# Substitutions in a nanobody designed against UPF0147 protein GXO28_07170

The target was the UPF0147 protein GXO28_07170 from Methanopyri.

Target sequence: MTDYSQIFEQCRQLLDERIIQDDQIPRNVRRAAKKAIEILEDEGQSPGVRASTAISTLEEVVNDQNTPEYARPVLLQVIAALEQVRDEV

Starting nanobody (VHH), numbered sequentially along the chain: QVQLVESGGGLVQAGGSLRLSCAASGRTSGLLAMGWFRQAQGKEREFVATILTYLNISYYTNSVKGRFTISRDDATNTVYLQMNSLKPEDTAIYYCAAAEDLGGYRLYDPGAYGYWGQGTQVTVSS

Computed backbone of the complex, before any changes:
């Protein structure tokens, strides 16, 4: 059973609802979330590559000093979930 | 800073059921995952199940899939493990664990979890 599509969709929803739609979050963090979603939606790449690339994108902003403290758990949760998909063979 | 208290262990016949509870107290708002590990006598601690805080996603080790269900009650910061169709091989001390930051560890890795309960004994007799 490949649960990766369910995981990717839940990550997309969480990023959209808690990061992208919150205009109190700095633009660079919101842009990184949008880019992560685009990466996860690129079906031309394997799920492991999509997960790895999205993780790298979110890691650029998770420790950014301008990232609000309330946003960090959300970003870390997405990273954690994507790490479980990475290279599932 | 976070304290975990397990309950619900005990002795049960094979084929029976138990429900374990783990109540988290303290600064729980930063927890990303809560789950269960178990350690049988003479064996290494092994992953059983975990549930994510912000996503509705649960993970299970293969030997318990279909028999165990992990769930979370956000209002009480309590995680449950419903264990059905119990087998003697499920006999172990069950530990609740919680993680604030997985630090690149996999969810099945004990190293991912910074907080641990004292454990509750589950014994399944044949």
């Amino acid at each position: 059973m490949t649960d990766y599509s369910q995981i990717f969709e839940q990550c997309r929803q969480l990023l959209d609802e808690r990061i992208i739609q919150d205009d109190q979050i700095p633009r660079n963090v919101r842009r990184a979330a949008k880019k992560a979603i685009e990466i996860l939606e690129d079906e031309g790449q394997s799920p492991g590559v999509r997960a790895s690339t999205a993780i790298s994108t979110l890691e650029e902003v998770v420790n950014d000093q301008n990232t609000p403290e309330y946003a960090r758990p959300v970003l870390l949760q997405v990273i954690a979930a994507l790490e479980q998909v990475r290279d599932e063979v | 800073q976070v304290q975990l208290v397990e309950s619900g262990g005990g002795l049960v016949q094979a084929g029976g059921s138990l429900r374990l509870s783990c109540a988290a107290s303290g600064r729980t708002s930063g927890l990303l995952a809560m789950g269960w590990f178990r350690q049988a006598q003479g064996k290494e601690r092994e992953f059983v199940a975990t549930i994510l805080t912000y996503l509705n996603i649960s993970y299970y080790t293969n030997s318990v899939k279909g028999r165990f269900t992990i769930s979370r009650d956000d209002a009480t910061n309590t995680v449950y493990l419903q264990m059905n169709s119990l087998k003697p091989e499920d006999t172990a001390i069950y530990y609740c664990a919680a993680a604030e930051d997985l630090g690149g560890y996999r969810l099945y890795d004990p190293g991912a979890y910074g907080y641990w309960g004292q454990g509750t004994q589950v014994t399944v007799s044949s």

All structures and changes in binding were computational predictions, and none was measured in the laboratory.

## Round 1. Positions 32 and 101

Substituting L to Y at position 32 (CDR1) and D to I at position 101 (CDR3) left the predicted stability of the complex about unchanged. Binder Y32 kept the leucine's contacts with target P73 and L76, but packed against target Q77 instead of forming a backbone hydrogen bond to it. Position 101 made no consistent contact in either form. Elsewhere, binder Y54 reached target V74, binder L102 shifted from target A80 to L76, and binder L107 lost target Q84. These changes may have offset one another, and the starting design was retained.

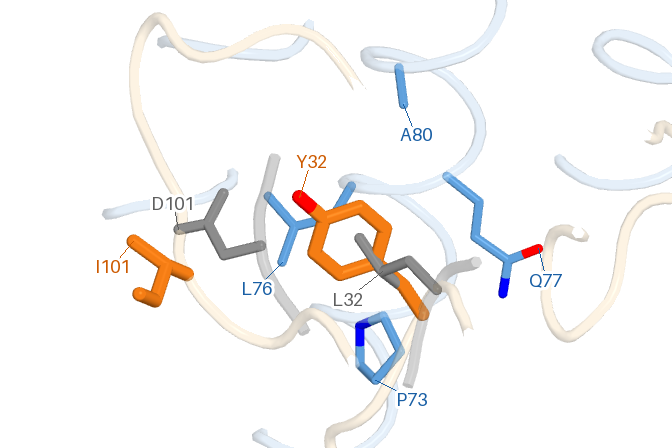
L to Y at position 32 and D to I at position 101, with old side chains in gray, new ones in orange and target P73, L76, Q77 and A80 in blue. Throughout, dashed lines are the polar contacts of just the one model drawn; some don't hold up in repeat predictions, and the text doesn't count them.

## Round 2. Position 55

After L to F at position 55 (CDR2), predicted binding deteriorated sharply versus the running best. The leucine had rested against target Q10, L14 and Q77, whereas the variant could not be placed on the target with confidence. A rigid aromatic ring may have been too bulky for this helical surface. L55 was kept.

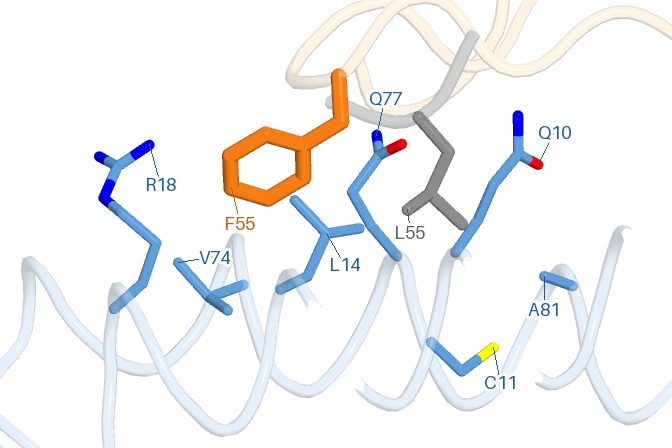
L to F at position 55, with target residues including Q10, L14 and Q77.

## Round 3. Position 54

With Y to M at position 54 (CDR2) in place, the binder was predicted to outperform the running best. Methionine preserved the tyrosine's packing against target L14, P73 and Q77 and its backbone hydrogen bond to Q77, and it also reached target V74. Binder T53 gained a hydrogen bond to target Q77, while binder L52 lost contact with that residue. The flexible, nonpolar side chain probably followed this largely hydrophobic patch more closely than a flat ring could. M54 was carried forward.

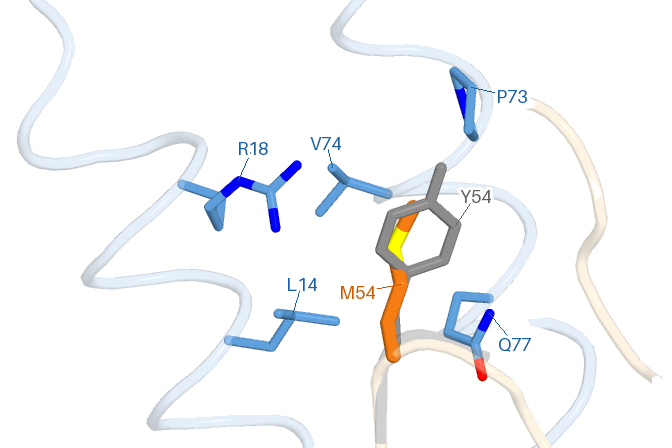
Y to M at position 54, with target L14, R18, P73, V74 and Q77.

## Round 4. Position 32

Substituting L to M at position 32 was predicted to destabilize the complex. In the running best, binder L32 lay against target L76 and Q77. Methionine did likewise but lost the backbone hydrogen bond to Q77, and binder L52 no longer met target A81. The same bond had disappeared in round 1 without a net penalty, so its loss was at most a partial explanation. L32 was kept.

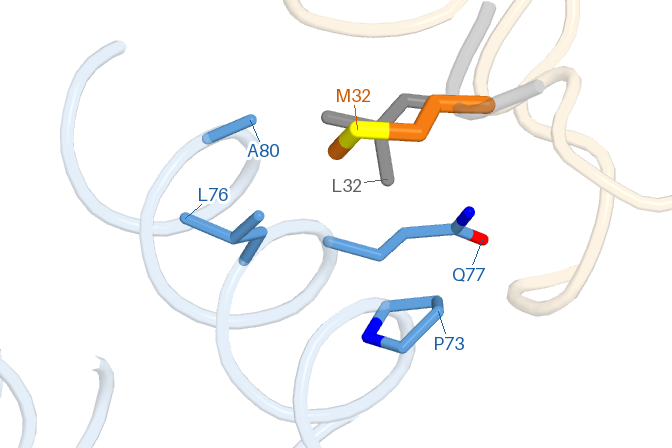
L to M at position 32, with target P73, L76, Q77 and A80.

## Round 5. Positions 32 and 55

After L to I at position 32 and L to Y at position 55, predicted binding fell far below that of the running best. Binder L32 had contacted target L76 and Q77, and binder L55 had contacted target Q10, L14 and Q77, but the variant yielded no reliable binding geometry. The result echoed the aromatic substitution of round 2, although the β-branched isoleucine could also have contributed. Neither substitution was retained.

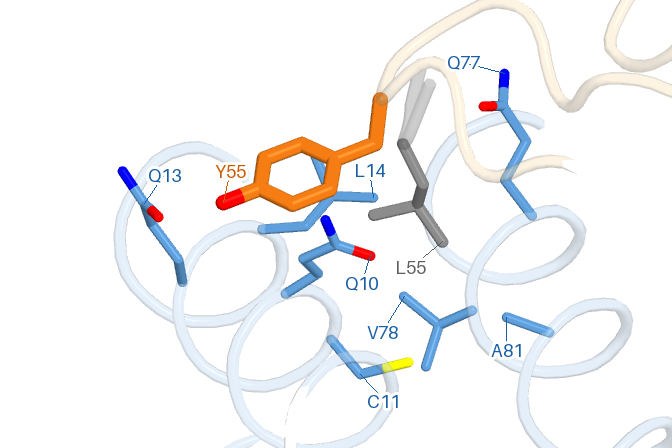
L to Y at position 55, with target residues including Q10, L14, Q77 and V78.

## Round 6. Positions 54 and 107

With M to Q at position 54 and L to E at position 107 (CDR3) in place, the binder was predicted to underperform the running best by a wide margin. Binder M54 had covered target L14, P73, V74 and Q77, and binder L107 had leaned on target Q84. The variant's placement was too uncertain to assign contacts. Both substitutions replaced nonpolar groups with ones that are costly to remove from water, a plausible cause, but their effects could not be separated. Both were discarded.

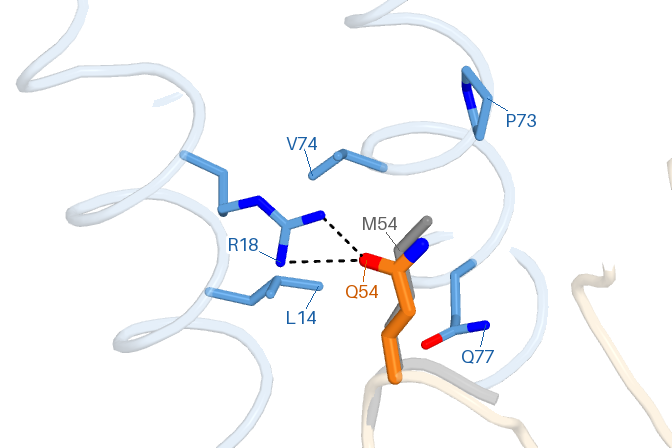
M to Q at position 54, with target L14, R18, P73, V74 and Q77.

## Round 7. Position 52

Substituting L to I at position 52 (CDR2) strongly destabilized the modelled complex. Leucine had touched only target A81, whereas isoleucine also met Q77 and A80. Binder L55 gained a backbone hydrogen bond to target Q10, and binder D101 formed a salt bridge with target R72. However, binder L32 lost its backbone hydrogen bond to target Q77, and binder M54 lost target P73. Branching nearer the backbone may have shifted the loops, but the contacts did not explain so large a penalty. L52 was kept.

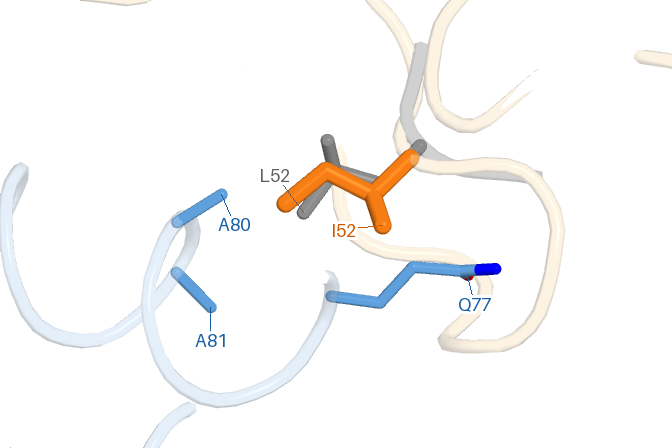
L to I at position 52, with target Q77, A80 and A81.

## Round 8. Positions 52 and 59

After L to D at position 52 and Y to I at position 59, both in CDR2, computed binding deteriorated greatly versus the running best. Binder L52 and Y59 had packed against target A81 and Q84, respectively, and the variant had no dependable orientation on the target. A carboxylate facing an alanine methyl group would lack a polar partner, and isoleucine would offer less surface than the tyrosine ring. Either could have been responsible, and neither was retained.

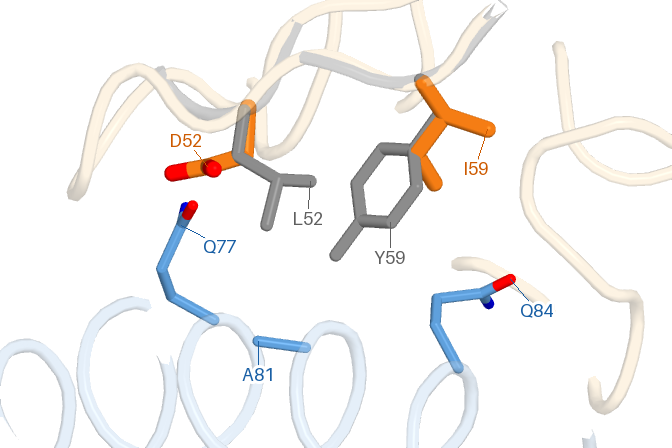
L to D at position 52 and Y to I at position 59, superimposed on the earlier design's pose, with target Q77, A81 and Q84.

## Round 9. Positions 55 and 59

With L to G at position 55 and Y to D at position 59 in place, the binder fell far short of the running best in predicted binding. No trustworthy arrangement of the complex emerged. Glycine removed the side chain that had met target Q10, L14 and Q77 and probably loosened the loop. Aspartate replaced the ring beside target Q84 with a negative charge, which target E83 and D87 might have repelled. The effects were not separated, and both substitutions were dropped.

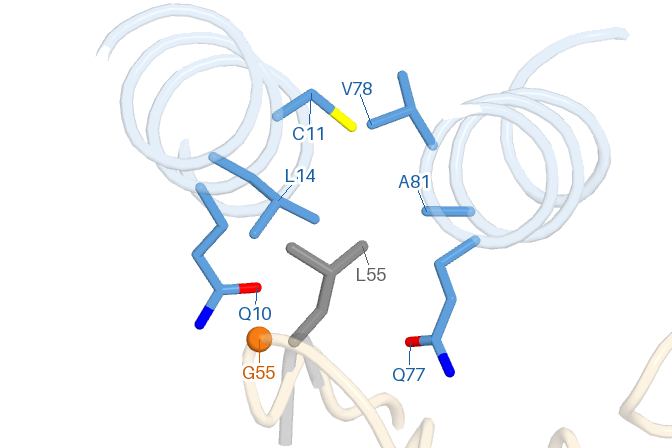
L to G at position 55, with target residues including Q10, L14, Q77 and A81.

## Round 10. Position 106

Substituting R to H at position 106 (CDR3) left the modelled complex about as stable as before. In the running best, binder R106 packed against target D87 and formed a salt bridge with it. The shorter histidine instead contacted and hydrogen-bonded to target Q84. One polar interaction apparently compensated for the other, and R106 was retained.

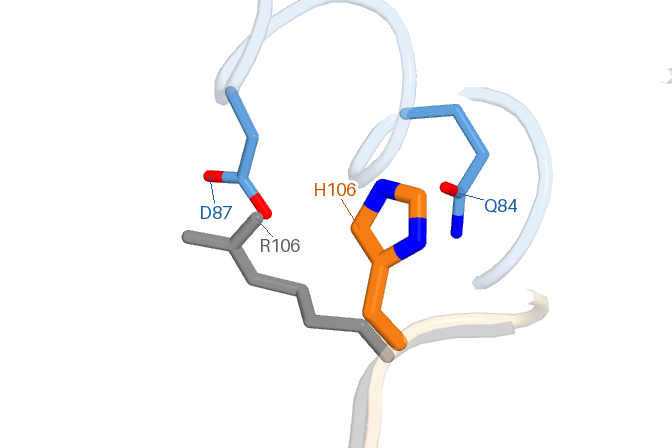
R to H at position 106, with target Q84 and D87.

## Round 11. Positions 54 and 55

After M to Y at position 54 and L to T at position 55, predicted binding declined steeply versus the running best. The replaced residues had together covered target Q10, L14, P73, V74 and Q77, and the variant could not be reliably positioned. Y54 had supported a defined interface in the starting design, which suggested that the shorter, more polar threonine added to the cost of reversing round 3. Neither substitution was kept.

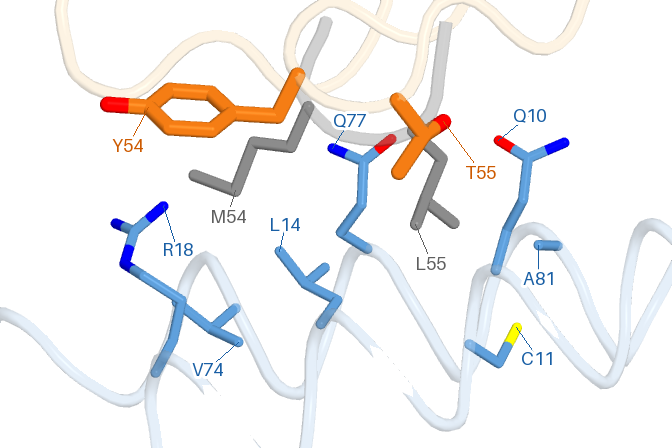
M to Y at position 54 and L to T at position 55, superimposed on the earlier design's pose, with target residues including Q10, L14, V74 and Q77.

## Round 12. Positions 29 and 57

With S to Y at position 29 (CDR1) and I to V at position 57 (CDR2) in place, the binder was predicted to outperform the running best by a wide margin. Serine had made no consistent contact, whereas tyrosine packed against target Y70 and P73 and hydrogen-bonded to the Y70 backbone. Binder I57 had rested on target I7, while the smaller valine only grazed I7 and Q10. The added aromatic surface and hydrogen bond were the likelier source of the gain, although neither substitution was tested alone. Both were carried forward.

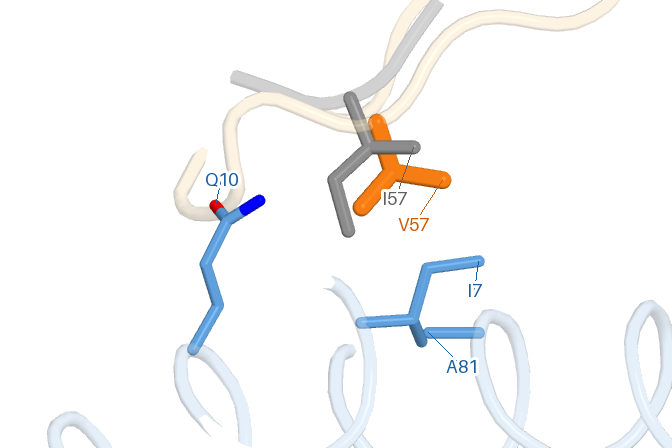
I to V at position 57, with target I7, Q10 and A81.

## Round 13. Positions 57 and 99

Substituting V to I at position 57 and A to N at position 99 (CDR3) was predicted to stabilize the complex. Isoleucine, larger by one carbon, restored packing against target I7, while position 99 had no persistent target contact before or after. Binder L31 gained a backbone hydrogen bond to target Q77, and binder L32 lost target L76. The recovered hydrophobic contact offered a simple explanation, but an indirect effect of N99 on loop shape could not be excluded. Both substitutions entered the running best.

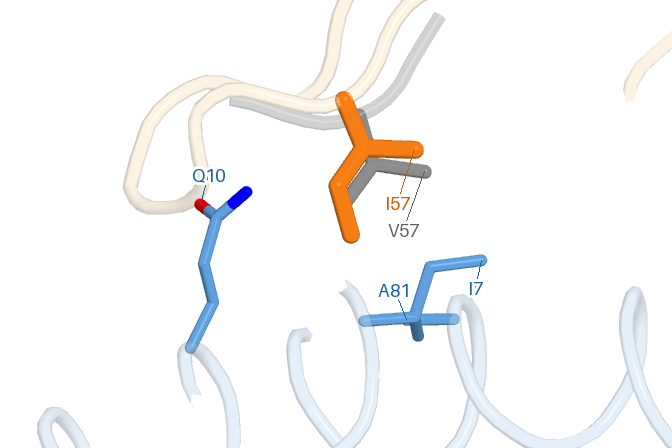
V to I at position 57, with target I7, Q10 and A81.

## Round 14. Positions 31 and 55

After L to P at position 31 (CDR1) and L to Y at position 55, modelled binding deteriorated severely versus the running best. Binder L31 had formed a backbone hydrogen bond to target Q77, and binder L55 had packed against target Q10, L14 and Q77. The variant's binding mode was unresolved. Proline lacks an amide hydrogen and may have distorted CDR1, while tyrosine again introduced a ring at position 55. Either might have sufficed, and both were discarded.

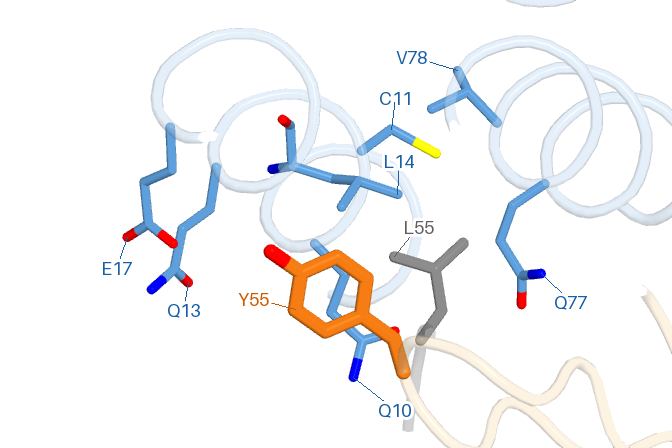
L to Y at position 55, with target residues including Q10, L14, E17 and Q77.

## Round 15. Position 57

With I to L at position 57 in place, the binder roughly matched the running best in predicted binding. Both isomers packed against target I7. Unlike position 52, this site appeared insensitive to where the side chain branched. I57 was retained.

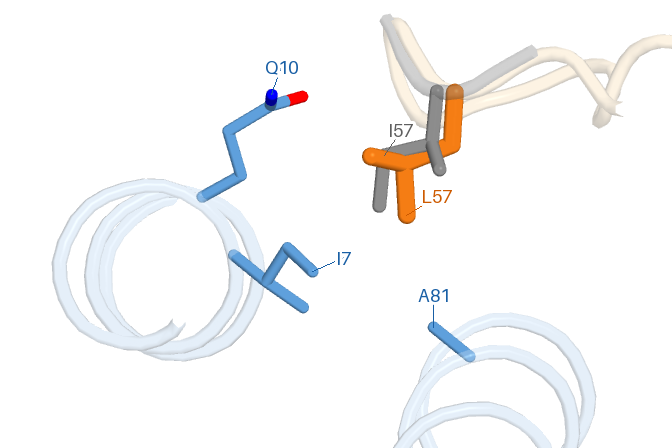
I to L at position 57, with target I7, Q10 and A81.

## Round 16. Positions 29 and 53

Substituting Y to S at position 29 and T to W at position 53 (CDR2) left the predicted stability of the complex essentially unchanged. Serine gave up the interactions with target Y70 and only brushed P73. The hydrogen bond from binder T53 to target Q77 was replaced by a backbone hydrogen bond from W53. Binder L55 gained backbone hydrogen bonds to target Q10 and Q77, while binder N56 lost its own to Q10. These CDR2 adjustments may have compensated for the loss of Y29, but W53 was not tested alone. Neither substitution was adopted.

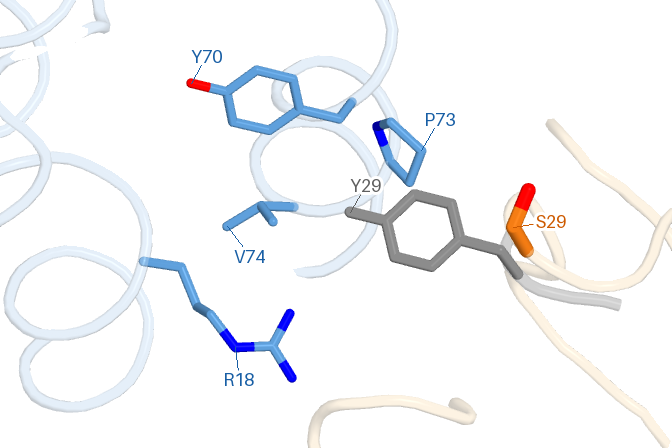
Y to S at position 29, with target R18, Y70, P73 and V74.

## Final design and predicted preferences

The best design came from round 13 and was predicted to bind far better than the starting nanobody, with a confidently modelled interface. It carried S to Y at position 29, Y to M at position 54 and A to N at position 99.

Final sequence: QVQLVESGGGLVQAGGSLRLSCAASGRTYGLLAMGWFRQAQGKEREFVATILTMLNISYYTNSVKGRFTISRDDATNTVYLQMNSLKPEDTAIYYCAANEDLGGYRLYDPGAYGYWGQGTQVTVSS

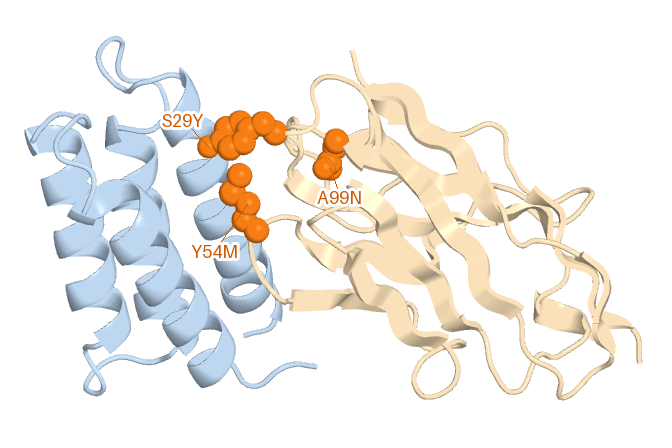
The final complex, with the target in pale blue, the binder in pale orange and side chains that differ from the start as orange spheres.

The predictions favored nonpolar, nonaromatic side chains at the center of CDR2: binder L52 against target A81, binder M54 over target L14, P73 and V74, binder L55 against target Q10 and L14, and isoleucine or leucine at position 57 against target I7. Target Q77 was the main polar anchor, hydrogen-bonding with binder T53 and the backbone at binder positions 31, 32 and 54. Around this core, the favored design placed binder Y29 against target Y70 and P73, and binder Y59 and L107 against target Q84, although their individual contributions were not isolated. Position 106 accepted either arginine or histidine.

The predictions disfavored phenylalanine at position 55, isoleucine at position 52 and methionine at position 32, each tested alone. Every variant that replaced L55 fared far worse, as did paired substitutions that placed glutamine at position 54, proline at position 31 or an acidic residue at position 52, 59 or 107. Overall, they favored preserving the shape of the hydrophobic core and the hydrogen bonds around target Q77 while adding contact at the edge of the interface.